Questions for a nanobody on a nucleotidyl transferase domain

What does a binder meet on the polymerase nucleotidyl transferase domain-containing protein from Enterobacterales? Here a nanobody covers a patch with three parts: a helix carrying both greasy and charged residues, a second helix bearing two tryptophans, and an acidic strand residue between them. A loop with an arginine and an asparagine lies at the edge. All structures and binding outcomes discussed here are computed predictions; none has been measured.

Target sequence: MTLDAEGYINISPPVRLQSPFQEVVDEVTNHLTLRLGHLLHSVYLYGSVAQGKAVAGVSDLDVCILLTRRANNIETHTLSDIRKKIALNHPIVCKIDFDVGILSEALNPDNLYSWGYWLKHHCRCIYGEDLSKRFDRFKPSKAIAIAVNGDFIAVLEEYIRRLAEAGDDHQRKQLQRAASRKLIRSTNLLRSDEDTDWPDTLDEYVSRFVKKYPSQENEIRYFLRESDAPEDEAKKFTANLKTFMGWLTEASGHHR
Starting nanobody: QVQLQESGGGLEQPGGSLRLSCATSGVTLSKFNTGWYRQAPGKQRELVATFTVDGITDYADFVEGRFTISRDNAKNTVYLQMNGLRPEDTAVYYCHASRKRSPGGVTLSYWGQGTQVTVSS

Here is the predicted structure of the unmutated complex.
Amino acid sequence: MTLDAEGYINISPPVRLQSPFQEVVDEVTNHLTLRLGHLLHSVYLYGSVAQGKAVAGVSDLDVCILLTRRANNIETHTLSDIRKKIALNHPIVCKIDFDVGILSEALNPDNLYSWGYWLKHHCRCIYGEDLSKRFDRFKPSKAIAIAVNGDFIAVLEEYIRRLAEAGDDHQRKQLQRAASRKLIRSTNLLRSDEDTDWPDTLDEYVSRFVKKYPSQENEIRYFLRESDAPEDEAKKFTANLKTFMGWLTEASGHHR
Amino acid sequence: QVQLQESGGGLEQPGGSLRLSCATSGVTLSKFNTGWYRQAPGKQRELVATFTVDGITDYADFVEGRFTISRDNAKNTVYLQMNGLRPEDTAVYYCHASRKRSPGGVTLSYWGQGTQVTVSS
Repeated sequence: MTLDAEGYINISPPVRLQSPFQEVVDEVTNHLTLRLGHLLHSVYLYGSVAQGKAVAGVSDLDVCILLTRRANNIETHTLSDIRKKIALNHPIVCKIDFDVGILSEALNPDNLYSWGYWLKHHCRCIYGEDLSKRFDRFKPSKAIAIAVNGDFIAVLEEYIRRLAEAGDDHQRKQLQRAASRKLIRSTNLLRSDEDTDWPDTLDEYVSRFVKKYPSQENEIRYFLRESDAPEDEAKKFTANLKTFMGWLTEASGHHR
Repeated sequence: QVQLQESGGGLEQPGGSLRLSCATSGVTLSKFNTGWYRQAPGKQRELVATFTVDGITDYADFVEGRFTISRDNAKNTVYLQMNGLRPEDTAVYYCHASRKRSPGGVTLSYWGQGTQVTVSS
């Protein structure tokens, strides 16, 4: 994902859904509309299915759901029931993830660089009003980096906690991959106001990082490898992660 | 460091009252959805009451108007006022706070250590 000629972050054109995934996408949408009624504002795909890069039996179905107000306990159970029932009946997806938000949160000006940016650049509307059209184009900025990755300490500490409780190699690898990706993307916090680039791939993040911080090359390339093919024990990975988190906190001037 | 610490549990008679407190540190509680859960021996943890970031409260059906959740943002504390206690309310009560700051991101979830509530039968 590059910049356009005017320096704005490119909006990826929508891709056609891969034919085998259309049925599960339609079923999720139909159940959400039927069961939630007026509570449901809009529905979006994100992740590999939205990008046309999903792999049958391997990829998740990632769905963002915007509600007109916060769900109560009954409505929360309804969402969980829909997710579980449809996932059971559609083994083409590994699981279904619902990322649930509310309209007032998505439109709050304080969330422009989190919700606005994410809806604009990572989501594809499949039902209701497409809120991404309410946001102007975005230029690269530290404000977006802070809004998206300023939470890196809290998020990585949560991954460390889950990693300590992982029950098998599959879960360990999933967590190590996710934490590595979050850490690498969080190096965007090191940008200056004069920077005009906007990395998209992990390789681009690492390339930019190594140019500016060559003394840390071995450390970030370790996480690049772990983001693709995690091999280390959870304890060794956790120690390396905590060390780099400490370095990134100091280098970025970012506090918890 | 995030910490949630419950207090106020104890032994009560049926029909009695207890007030649970959850003192929090390391977070700005007004930015979190908060709640109380309970777990009786051999049972799954179940939701008792919620207090959303927007100030909306909700209660499990079994509460039947007997409990009230409240939040004091200045003291960074969540409360559960428990009236009309019954033997089936006997459980460990846990304070919970959660927040998803970024869409598509990880939900941050924090639990207290729990406080025992025992209602004699």

Residues are numbered straight along each chain, not by an antibody scheme. In the starting model, the binder's CDR3 does most of the work. K100 forms a salt bridge with target D99, and G104 gives D99 a backbone hydrogen bond. P103 sits against target S114, W115 and W118, while V106 and L108 rest on the helix around target V155. In CDR2, D54 pairs with target R70 and D58 hydrogen-bonds to target N73. Each round swaps one or two residues in the running best, and a swap is kept only if the prediction improves.

1. Problem: After K100→H and L108→M, both in CDR3, how well does this binder bind?
Solution: Probably far less well than before, so the running best stays as it is. K100 had paired its positive charge with target D99, and L108 had covered target A154 and V155. The model finds no reliable placement for the new pair. Histidine is a less dependable positive charge than lysine, which may matter beside D99, but the two swaps can't be separated.

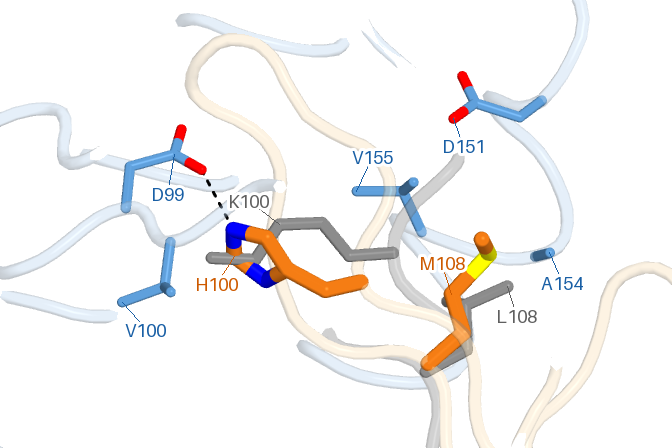
K100→H and L108→M, with the old side chains in gray, the new ones in orange and target D99, V100, D151, A154 and V155 in blue. Throughout, dashed lines are the polar contacts of just the one model drawn; the text counts only contacts that most of the models share.

2. Problem: Assess whether the R101→D, S102→T variant, changed at two neighbors in CDR3, is likely to gain or lose affinity for the target.
Solution: Likely neither; affinity probably holds, and the running best is unchanged. R101 had lain against target D151, and D101 now sets a like charge near it. T102 does more than S102 did, touching target V148 and hydrogen-bonding to D151. Away from the swaps, D58 loses its hydrogen bond to target N73. Gains and costs perhaps cancel.

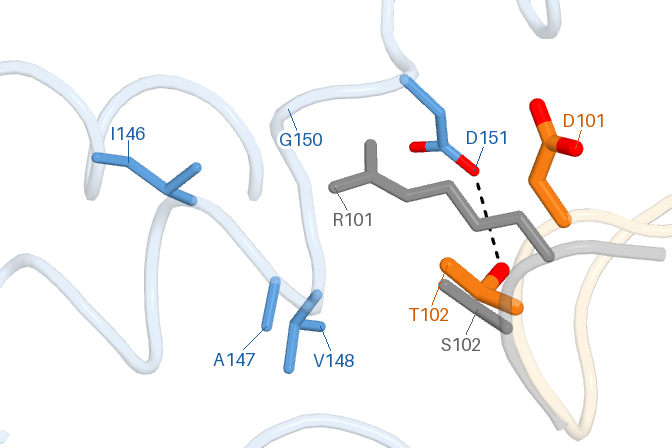
R101→D and S102→T near target I146, A147, V148, G150 and D151.

3. Problem: Is the effect of P103→A, in CDR3, on affinity positive, negative, or null?
Solution: Negative, and strongly so by prediction; P103 stays. Its ring had rested on target S114, W115 and W118. With alanine, no dependable pose emerges. Alanine is smaller and offers the tryptophans less surface, which may be the reason.

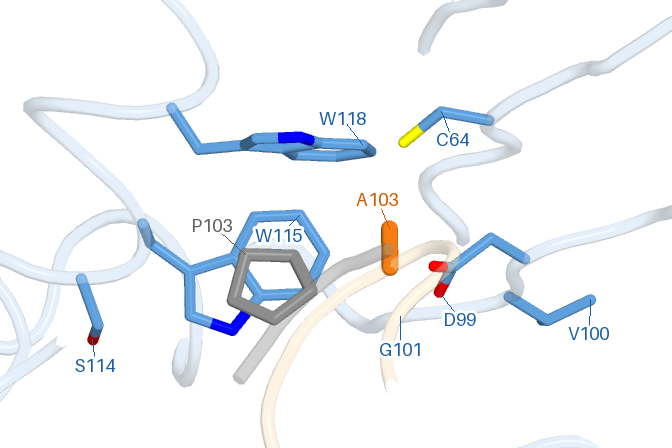
P103→A, the variant laid onto the earlier design's pose, with target C64, D99, V100, G101, S114, W115 and W118.

4. Problem: What does G104→R, in CDR3, do to the binder's affinity for the target?
Solution: Nothing meaningful; predicted affinity holds steady, and the running best keeps its glycine. The backbone hydrogen bond to target D99 survives. The long arginine adds contacts with target Y46, D99 and W118, but it also brings its positive charge near target R185, and the binder settles in a different pose. The new contacts may be offset by that like charge.

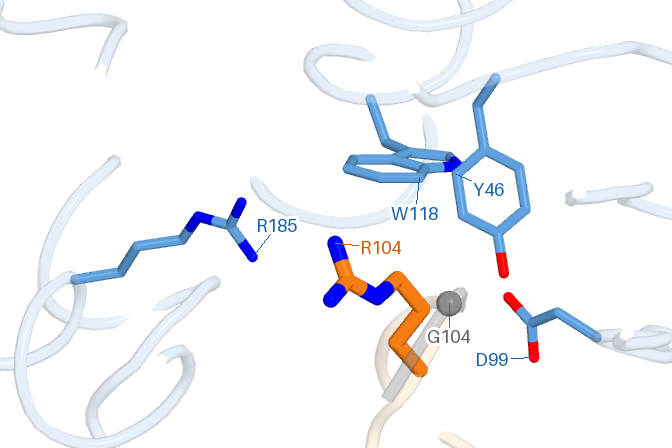
G104→R near target Y46, D99, W118 and R185.

5. Problem: After V106→I, in CDR3, how well does this binder bind?
Solution: Probably better than before, so I106 joins the running best. V106 had touched target V155 and E158. I106 keeps both and reaches Y159 and R162 as well. The likely gain comes from one extra carbon of greasy surface, which covers more of the helix.

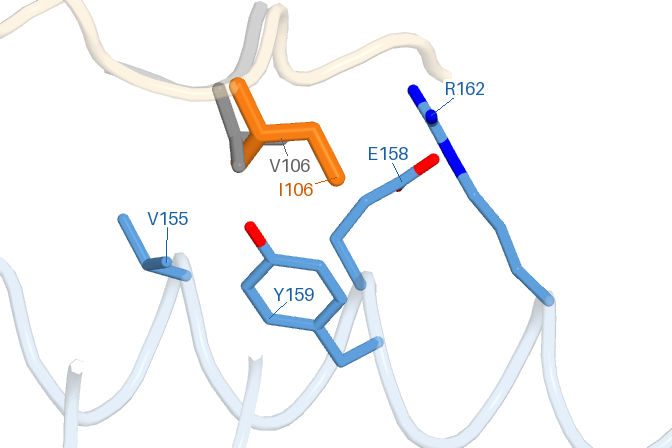
V106→I against target V155, E158, Y159 and R162.

6. Problem: Assess whether the K100→E variant is likely to gain or lose affinity for the target.
Solution: Likely to lose affinity, by a large margin; the running best keeps K100. The lysine's salt bridge with target D99 can't form with glutamate, and the model gives no trustworthy pose. Two negative charges would probably repel each other here.

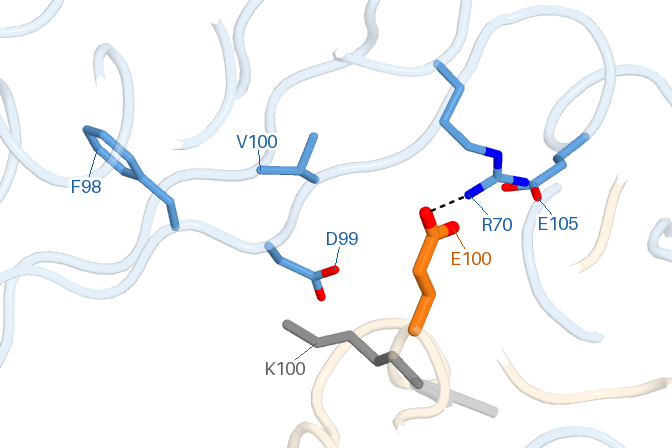
K100→E near target R70, F98, D99, V100 and E105.

7. Problem: Is the effect of D54→G in CDR2 together with S109→N in CDR3 on affinity positive, negative, or null?
Solution: Positive, by prediction, so both swaps enter the running best. There is a price: D54's salt bridge with target R70 goes, as do T52's contact with R70 and D58's hydrogen bond to target N73. In return, N109 makes hydrogen bonds to target E158, one of them through its backbone, where S109 had only grazed E158 and R161. I56 also gains contact with target N72. The new bonds to E158 may outweigh the losses, but the round can't say which swap deserves the credit.

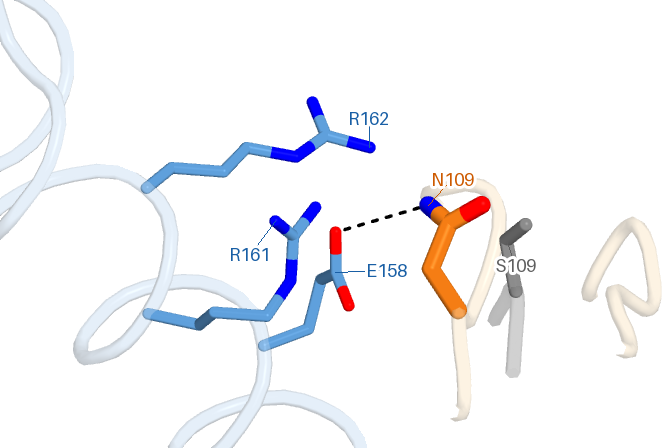
S109→N near target E158, R161 and R162.

8. Problem: What does D58→H, in CDR2, do to the binder's affinity for the target?
Solution: Lowers it, the model suggests, so D58 stays. By now D58 only brushes target N73 and H77, and H58 holds no steady contact at all. Elsewhere I56 lets go of target N72, and K100 no longer lies against D99. The lost neighboring contacts, more than D58's own, may account for the drop.

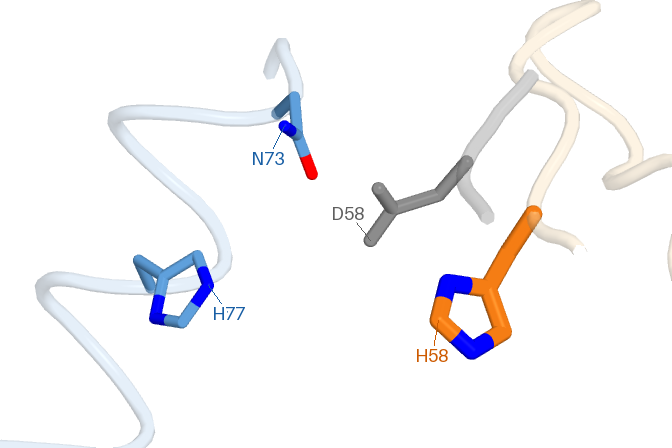
D58→H near target N73 and H77.

9. Problem: After D58→W, how well does this binder bind?
Solution: Probably far less well than before, and the running best is again unchanged. W58 does find partners, target I153 and T249, but the binder shifts to reach them and K100 loses its close contact with target D99. A bulky ring here perhaps disturbs a good fit elsewhere.

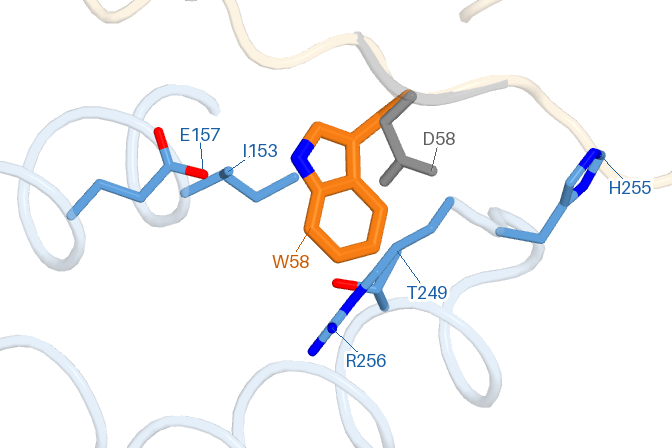
D58→W, the old binder laid onto the new pose, with target I153, E157, T249, H255 and R256.

10. Problem: Assess whether the G104→T variant is likely to gain or lose affinity for the target.
Solution: Likely to lose affinity, and heavily; G104 remains. Glycine's backbone had been hydrogen-bonding to target D99, and with threonine the model offers no pose to rely on. Size alone can't be the explanation, since the larger arginine was predicted to hold affinity in an altered pose. The contacts leave this result unexplained.

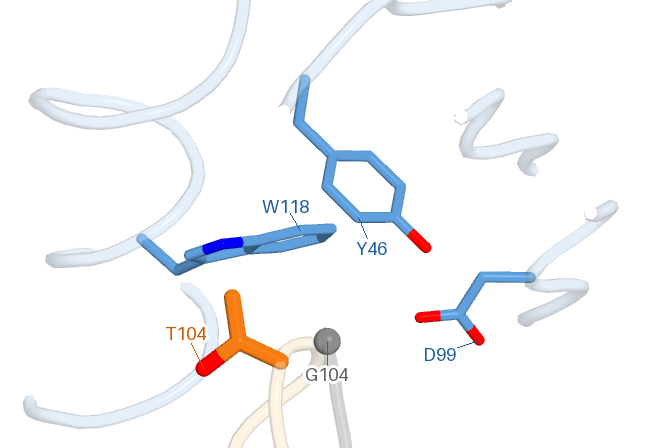
G104→T near target Y46, D99 and W118.

11. Problem: Is the effect of I106→F with N109→S, both in CDR3, on affinity positive, negative, or null?
Solution: Negative, with a large predicted drop, so neither swap is kept. I106 had covered target V155, E158, Y159 and R162, and N109 had hydrogen-bonded to E158. No believable placement replaces them. Either the flat aromatic ring or the loss of asparagine could be responsible; this pair doesn't tell them apart.

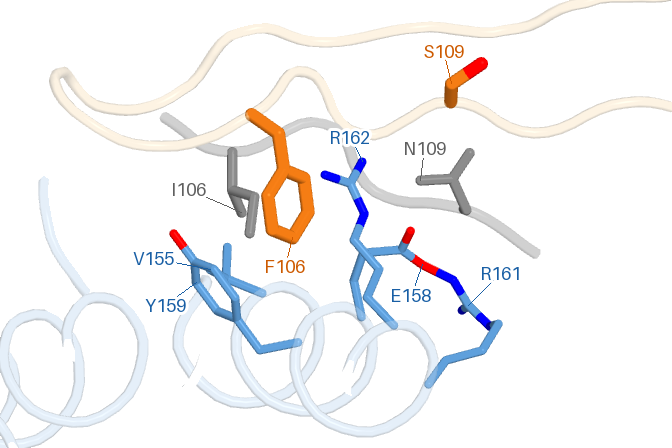
I106→F and N109→S near target V155, E158, Y159, R161 and R162.

12. Problem: What does K100→D do to the binder's affinity for the target?
Solution: Lowers it greatly, by prediction, and K100 stays in place. Lysine had lain against target D99, but the aspartate variant has no pose worth trusting. As with glutamate, an acid facing an acid probably repels.

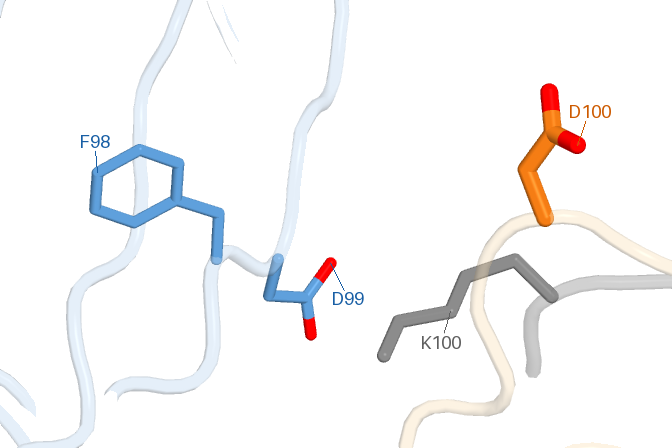
K100→D, the variant laid onto the earlier design's pose, with target F98 and D99.

13. Problem: After I56→Y in CDR2 and I106→F in CDR3, how well does this binder bind?
Solution: Probably far less well than before; the running best keeps both isoleucines. I56 had touched target N72 and N73, and I106 had held target V155, E158, Y159 and R162. The model can't place the variant with confidence. F106 appears in a second failing pair, which makes it a suspect, but Y56 can't be cleared or blamed.

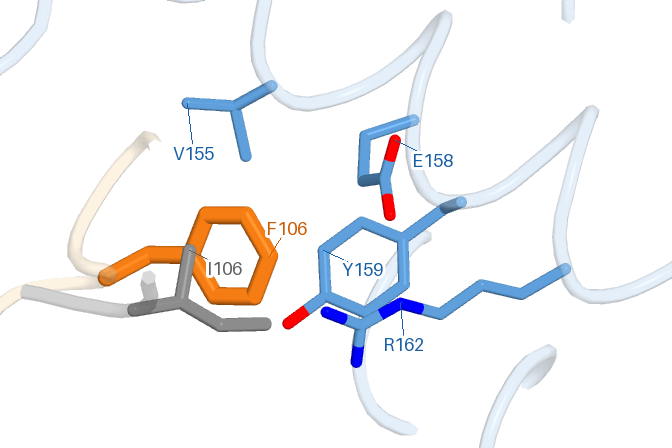
I106→F near target V155, E158, Y159 and R162.

14. Problem: Assess whether the S102→L variant, in CDR3, is likely to gain or lose affinity for the target.
Solution: Likely to gain affinity, so L102 enters the running best. S102 had hydrogen-bonded to target D99 and touched W115. L102 gives these up and rests on target V148 instead. K100 loses its close packing on D99, and P103 its contact with S114. The gain may come from pairing one greasy side chain with another, though the contact list alone looks mixed.

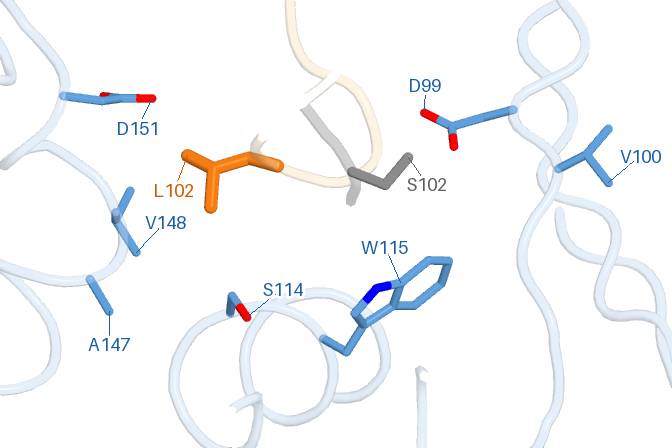
S102→L near target D99, V100, S114, W115, A147, V148 and D151.

15. Problem: Is the effect of L102→F with P103→W on affinity positive, negative, or null?
Solution: Negative, and by a wide predicted margin; L102 and P103 stay. On paper the variant looks busy. F102 touches target C64, D99, W115 and W118, W103 touches S114 and W118, and R101 gains a salt bridge with D151. Yet L102's contact with V148 is gone, and so is K100's salt bridge with D99. That lost charge pairing may weigh heavily, but the swaps can't be judged singly.

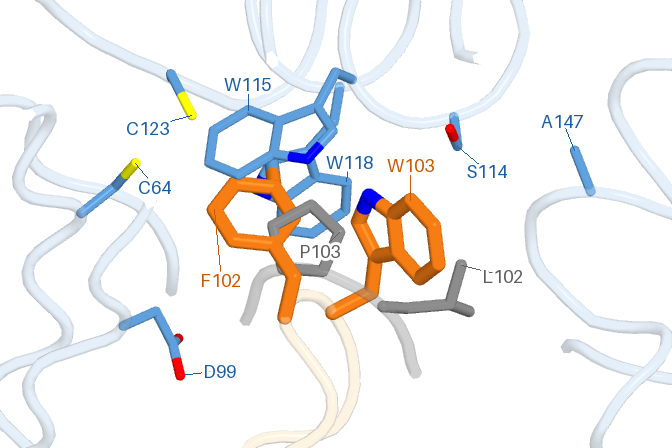
P103→W and L102→F near target C64, D99, S114, W115, W118, C123 and A147.

16. Problem: What does I106→F, made alone, do to the binder's affinity for the target?
Solution: Lowers it sharply, the model predicts, and I106 stays. Isoleucine's contacts with target V155, E158, Y159 and R162 give way to no dependable pose. This swap is therefore enough by itself to spoil the prediction. Phenylalanine is greasy too, so its larger, flat ring probably suits this spot poorly.

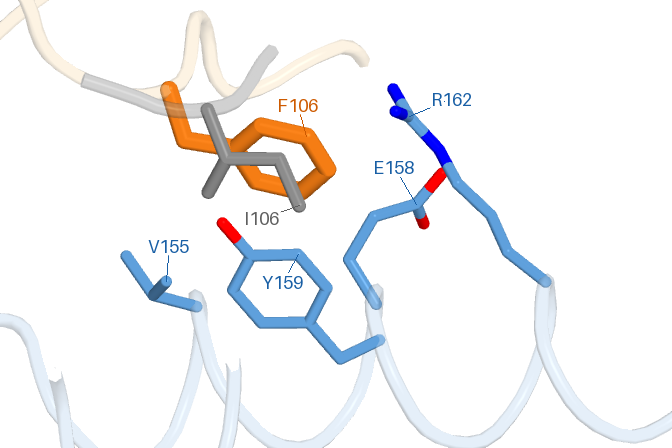
I106→F, the single swap, near target V155, E158, Y159 and R162.

The overall best is the design reached in round 14. It differs from the start by D54→G, S102→L, V106→I and S109→N, and is predicted to bind far better, with moderate confidence in its interface.

Final nanobody: QVQLQESGGGLEQPGGSLRLSCATSGVTLSKFNTGWYRQAPGKQRELVATFTVGGITDYADFVEGRFTISRDNAKNTVYLQMNGLRPEDTAVYYCHASRKRLPGGITLNYWGQGTQVTVSS

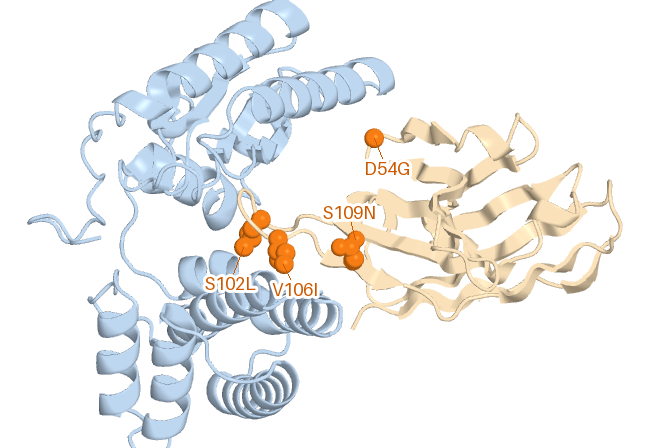
The whole final complex, target in pale blue and binder in pale orange, with the side chains that differ from the start as orange spheres.

What, then, does this target want from a binder? The predictions favor a CDR3 that matches each part of the patch. Position 100 wants lysine's positive charge facing target D99; both acids fail there. Position 103 favors proline against target W115 and W118, since alanine falls far short, while tryptophan was tried only alongside another swap. Position 106 wants a branched, greasy side chain on the helix at V155 and Y159: isoleucine improves on valine, and phenylalanine fails even alone.

Position 102 favors leucine near target V148. Glycine at 104 is the safe choice, though arginine's steady result forbids a simple rule about size. At 109, asparagine bonds well to target E158, but its benefit was never separated from that of glycine at 54. Position 58 touches little, yet histidine and tryptophan both do worse there than aspartate. Above all, the predictions advise against placing an acid opposite D99, or an aromatic ring at 106. They also warn that added contacts, as in rounds 9 and 15, don't guarantee a better binder.